The target is antibiotic biosynthesis monooxygenase from Cyanophyceae.

Target sequence: MPEKLTLIGRLQAKPGKENALRNALIKLVPLSRAEAGCINYDLHEVLDTPGLFLLYENWTDRAALDLHFSLPHSQEFASITLDLLAEPLQVIAMRKITPPVSLNH

Starting binder sequence: MKDNDVEIELIPFPVKGKRIILAIVTRGNTLYLLPYRVIEKDGEKYIVAHKTPKEFSEETRRRVLDEVRRAIQ

Backbone model:
């Protein structure tokens, strides 16, 4: 089986662009979640750091992530990131090393 | 880190009213999404971009820019 990908995406808004970035990311979430290869796509704003956002994502495999980057909603977002981000979007791949949470407690 | 372990993919996005090339640079387990906006002024093509990440070697920086410049010609 292809390996599941677990990712953290880090996005820092330019000064004055914090709300614009927030709104663009909020629009992106439901569109990304609708992709068949998206397991989860969760947007967080970092407390006490204005304009810093983290995306916690799981994708079924690398092909699903590649498809995600190619889809229209991803292209639309990419088209505005030079205007909104202070620095390039950085995505760190990682692996969960603890078991899933049990719901029978 | 050896630059042979760095992968560069270019995705040209024909966005309305803009020309963007997205460079996806994979370095180890980190993907860097680098948008390059192409503008034309007085018949010349220029790129607008963020600074490349500090952890990129000079060779990696050059490889990315060379790929992008080739793609816009």

All structures and outcomes here come from computational prediction, not from laboratory measurement.

The first candidate changes R to W at position 37 of the binder's third strand, where arginine lies against target L82 and forms a salt bridge with target D83. It ranks far worse, leaving the starting design as the incumbent. The binder can no longer be placed reliably on the target, so the cause is uncertain, though a bulky ring may be a poor replacement for a flexible, charged chain.

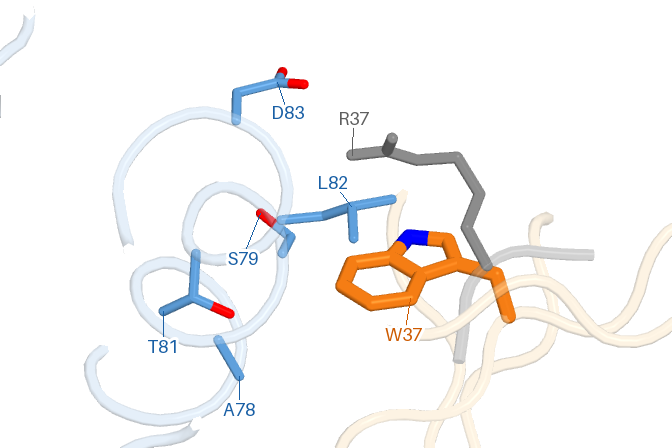
R to W at position 37, with the old side chain gray, the new one orange, and target A78, S79, T81, L82 and D83 blue. Throughout, dashed lines are the polar contacts of just the one model drawn; the description keeps to bonds found in a majority of the models.

In the second strand, I to Y at position 20 replaces a side chain resting on target S79. The substitution is expected to help greatly, and this candidate becomes the incumbent. Tyrosine meets the same serine, perhaps covering it better with its broad ring. Binder R37 meanwhile loses its close contact with target L82 and its bridge to D83, so a better ranking does not require that bridge.

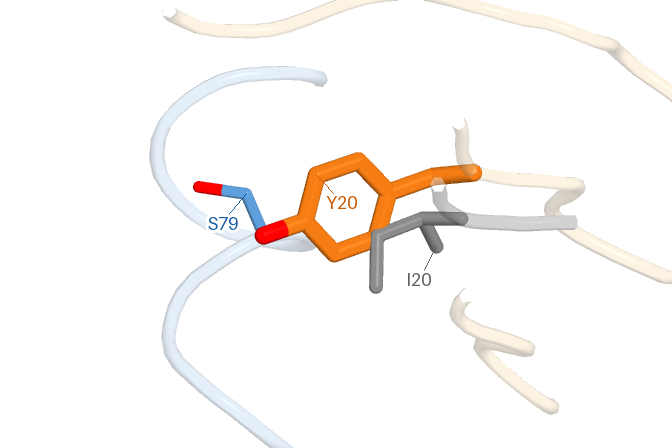
I to Y at position 20, beside target S79.

Next comes L to R at position 34, where the third strand meets target P88. This ranks far worse and is dropped. Arginine only grazes the proline, which suggests that a long, charged chain cannot reproduce leucine's compact nonpolar fit.

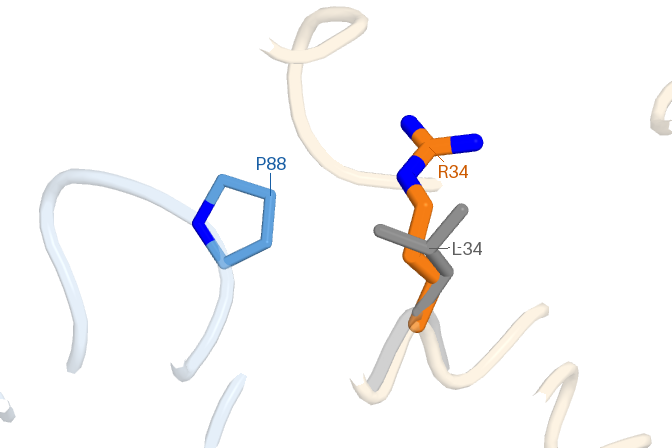
L to R at position 34, beside target P88.

One candidate combines E to H at position 9, V to I at position 15 and K to A at position 51. In the binder's first strand, E9 lies near the similarly charged target D66, and V15 touches target E76 and S79; binder loop residue K51 skims target P88. The combination is expected to hurt, and the incumbent stays. H9 has no stable partner, I15 adds target Q75, and A51 remains marginal. These contacts do not explain the decline, and no single substitution can be blamed.

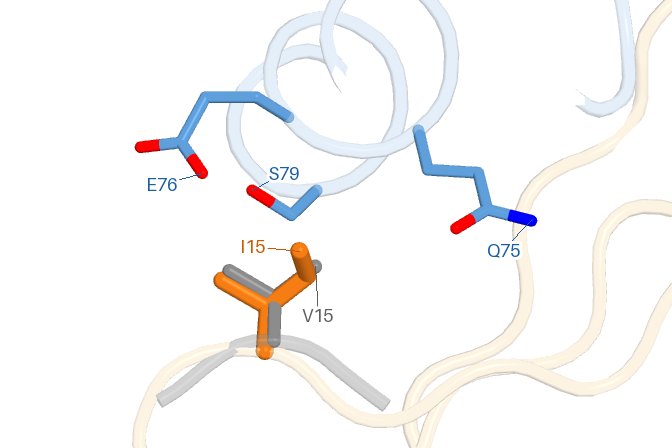
V to I at position 15, with target Q75, E76 and S79.

R to S at position 37 shortens a side chain that now only brushes target L82. The candidate ranks worse, so arginine is retained. Serine makes similarly faint contact. Since tryptophan also fares poorly, arginine may contribute through its charge or by supporting the binder's fold.

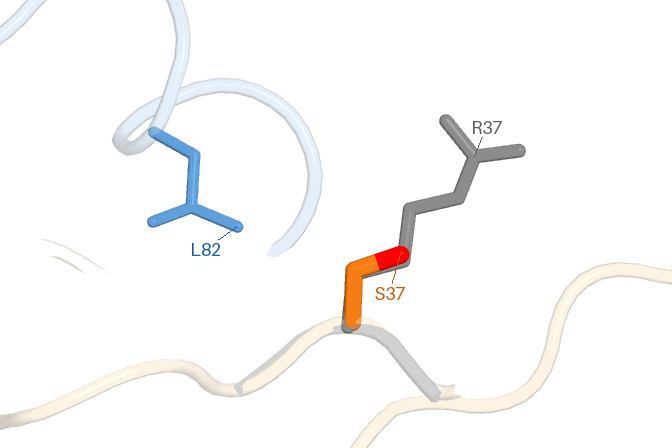
R to S at position 37, near target L82.

With L to F at position 34, an aromatic ring replaces the leucine lying on target P88. The ranking is far worse, and leucine stays. Phenylalanine preserves the proline contact, while binder H50 settles against target L85 but loses its hydrogen bond to that residue's backbone. Alongside the arginine result, this suggests that the site depends on leucine's shape as well as its hydrophobicity.

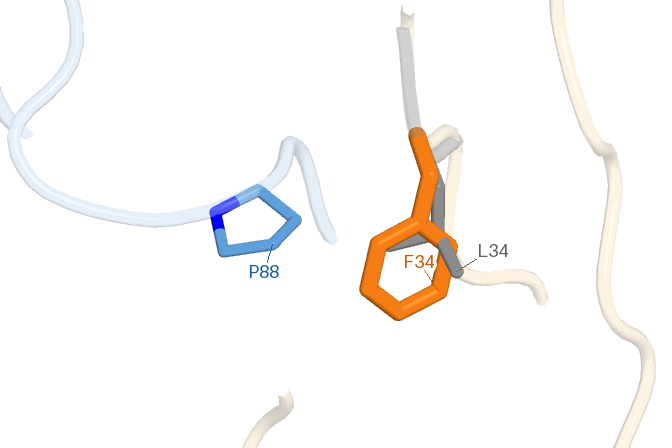
L to F at position 34, beside target P88.

In a binder loop, A to Y at position 49 enlarges a residue at the fringe of target L82. This is expected to hurt and is not kept. Tyrosine engages L82 no more than alanine does, apparently adding bulk without useful contact.

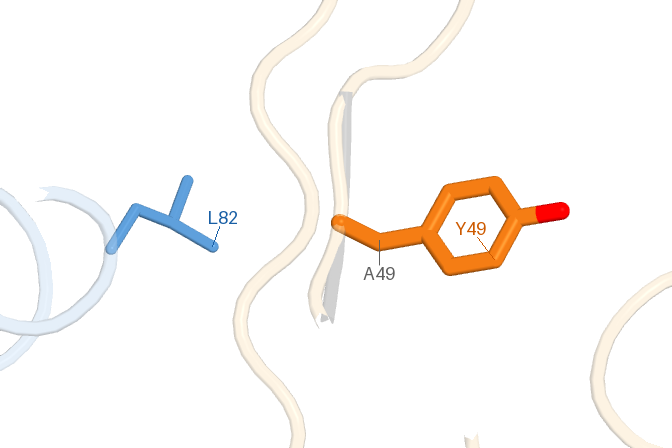
A to Y at position 49, near target L82.

F to G at position 13 removes a first-strand ring that covers target Q75 and A78. The candidate ranks worse and is set aside. Glycine scarcely reaches Q75, although binder R37 regains its contact with target L82 and its salt bridge to D83. Lost surface coverage and a more flexible strand plausibly outweigh that recovery.

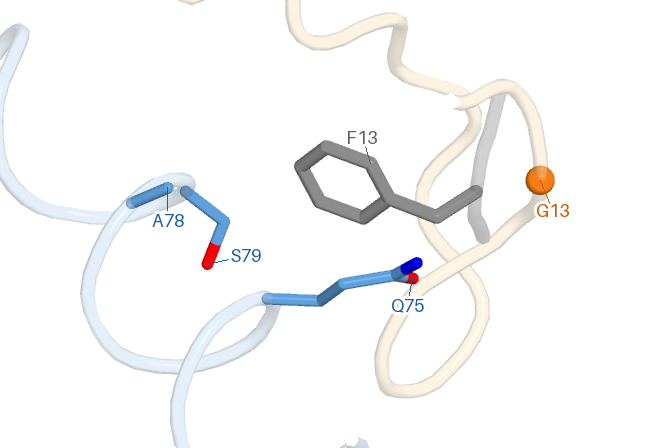
F to G at position 13, with target Q75, A78 and S79.

On the same strand, I to L at position 11 alters a residue touching target F69. The ranking is essentially unchanged, and the incumbent keeps isoleucine. Leucine touches the same ring, so either branched nonpolar side chain seems adequate.

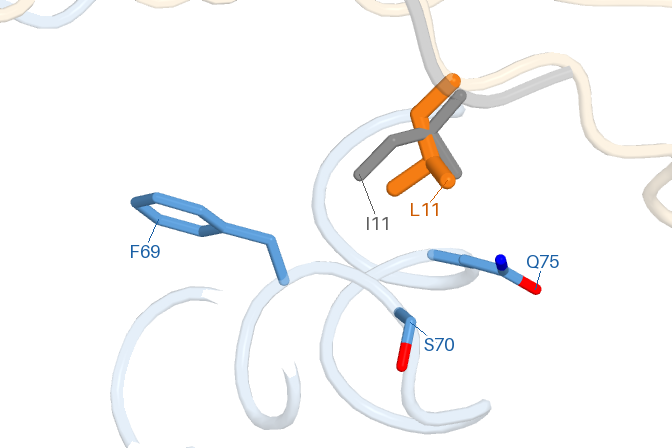
I to L at position 11, with target F69, S70 and Q75.

Another candidate joins E to L at position 9, I to A at position 11 and I to Y at position 24. The glutamate sits near target D66, and both isoleucines, on the first and second strands, contact target F69. Together the substitutions are expected to hurt greatly, and none is kept. L9 and A11 lack stable contacts, Y24 still meets target F69, and binder H50 gains a hydrogen bond to the backbone of target T81. The fit around F69 may suffer, but the individual effects cannot be separated.

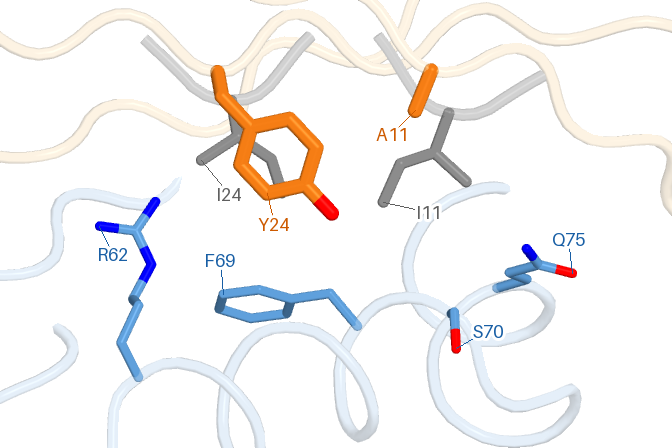
I to Y at position 24 and I to A at position 11, with target R62, F69, S70 and Q75.

P to R at position 35 replaces a third-strand proline seated against target L82. It ranks far worse and is discarded. The prediction yields no dependable arrangement of the complex. Placing a charge against leucine, or losing proline's backbone constraint, could be responsible.

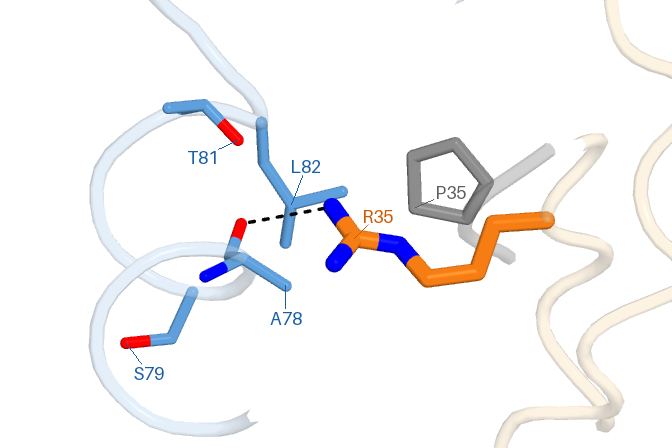
P to R at position 35, with target A78, S79, T81 and L82.

H to L at position 50 changes a loop residue that contacts target L82, E87 and P88 and hydrogen-bonds to the backbone of target L85. This ranks better and becomes the incumbent. Leucine gives up the hydrogen bond and the E87 contact to nestle among L82, L85 and P88, a nonpolar patch that probably suits it better than it suits histidine. Elsewhere, binder Y20 now reaches target L82, while binder I11 leaves target F69.

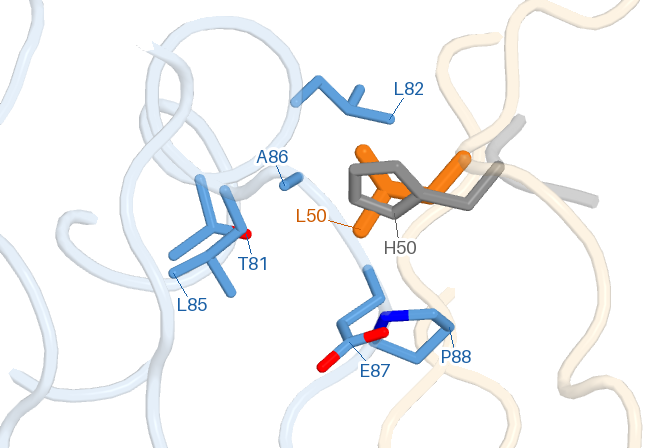
H to L at position 50, with target L82, L85, E87 and P88.

In the fourth strand, K to N at position 45 alters a residue with no persistent target contact. It is expected to make little difference and is not adopted. Asparagine likewise finds no partner, consistent with a position outside the interface.

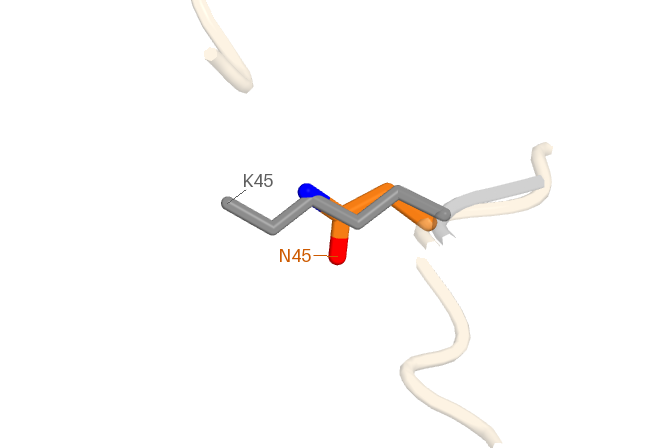
K to N at position 45, with no target residue near enough to show.

The next candidate carries E to Q at position 9, I to L at position 24 and L to Y at position 31. Binder E9 neighbors target D66, and binder I24 and L31 both touch target F69, with L31 also making a backbone hydrogen bond from the third strand to target V91. The set ranks worse, leaving the incumbent in place. Q9 has no lasting contact and L24 stays on F69, while Y31 keeps the backbone bond but trades its F69 contact for V91. That shift might matter, though it is not tested alone.

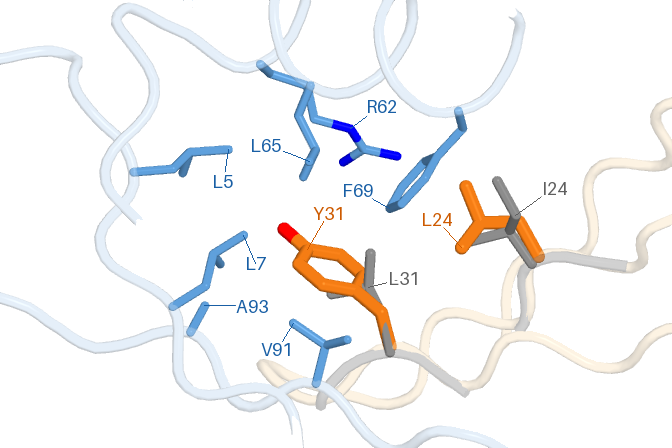
L to Y at position 31 and I to L at position 24, with target residues including L65, F69 and V91.

F to L at position 13, Y to F at position 20 and K to I at position 51 arrive together. Beforehand, F13 rests on target Q75, Y20 on target S79 and L82, and K51 lightly brushes target A86 and P88. This candidate is expected to hurt greatly and is rejected. With no reliable placement of the binder, the contacts offer no explanation; losing the ring at 13, the hydroxyl at 20 or the charge at 51 could each contribute.

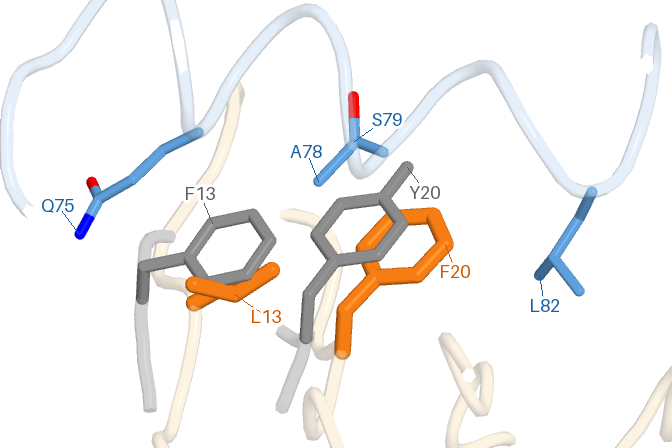
F to L at position 13 and Y to F at position 20, with target Q75, A78, S79 and L82.

Another combination makes I to V at position 21, Y to W at position 32 and K to P at position 51. Binder I21, in the second strand, has no regular target partner; Y32, in the third, lies against target Q90; and K51 skims target A86 and P88. The candidate ranks better, and all three substitutions are kept. Each new residue repeats its predecessor's contact pattern, while binder L31 loses contact with target F69. A broader ring over Q90 or a stiffer loop might help, but neither can be credited individually.

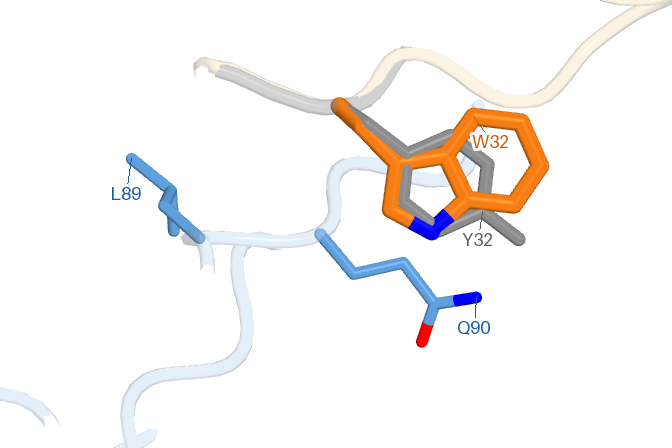
Y to W at position 32, with target L89 and Q90.

This incumbent is the best design overall. It carries Y20, V21, W32, L50 and P51, ranks far better than the start and has a confidently predicted interface.

Final binder sequence: MKDNDVEIELIPFPVKGKRYVLAIVTRGNTLWLLPYRVIEKDGEKYIVALPTPKEFSEETRRRVLDEVRRAIQ

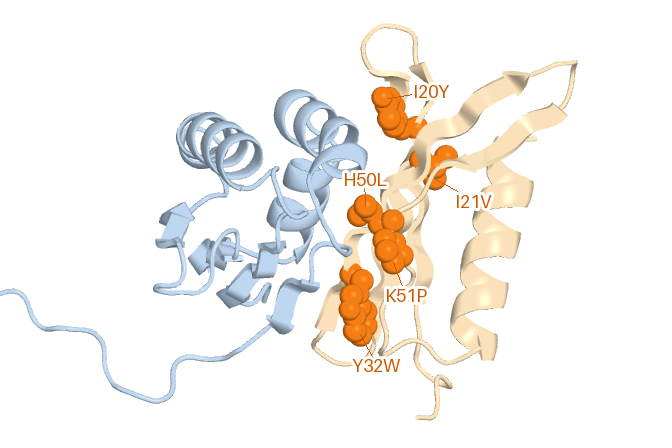
The final complex, with the target pale blue, the binder pale orange and side chains that differ from the start as orange spheres.

The predictions favor a binder that pairs with the target's strand edge, using backbone hydrogen bonds from N29, L31 and L33 to target A93, V91 and L89, respectively. Around this pairing they favor compact nonpolar side chains: I24 and L33 on target F69, L34 and P53 on target P88, P35 on target L82, and L50 among target L82, L85 and P88. Aromatic rings suit the more polar surfaces, with F13 on target Q75, W32 on target Q90 and, most clearly, Y20 across target S79 and L82. Binder V15 also covers target E76 and S79, and binder K16 forms a modelled salt bridge with E76, although its value is untested.

The predictions disfavor arginine at binder positions 34 and 35, aromatic bulk at 34 and 49, glycine at 13, and tryptophan or serine in place of R37. Binder E9 remains near the like charge of target D66. Every candidate that replaces it ranks lower but also carries other substitutions, so the benefit of relieving that repulsion remains unresolved.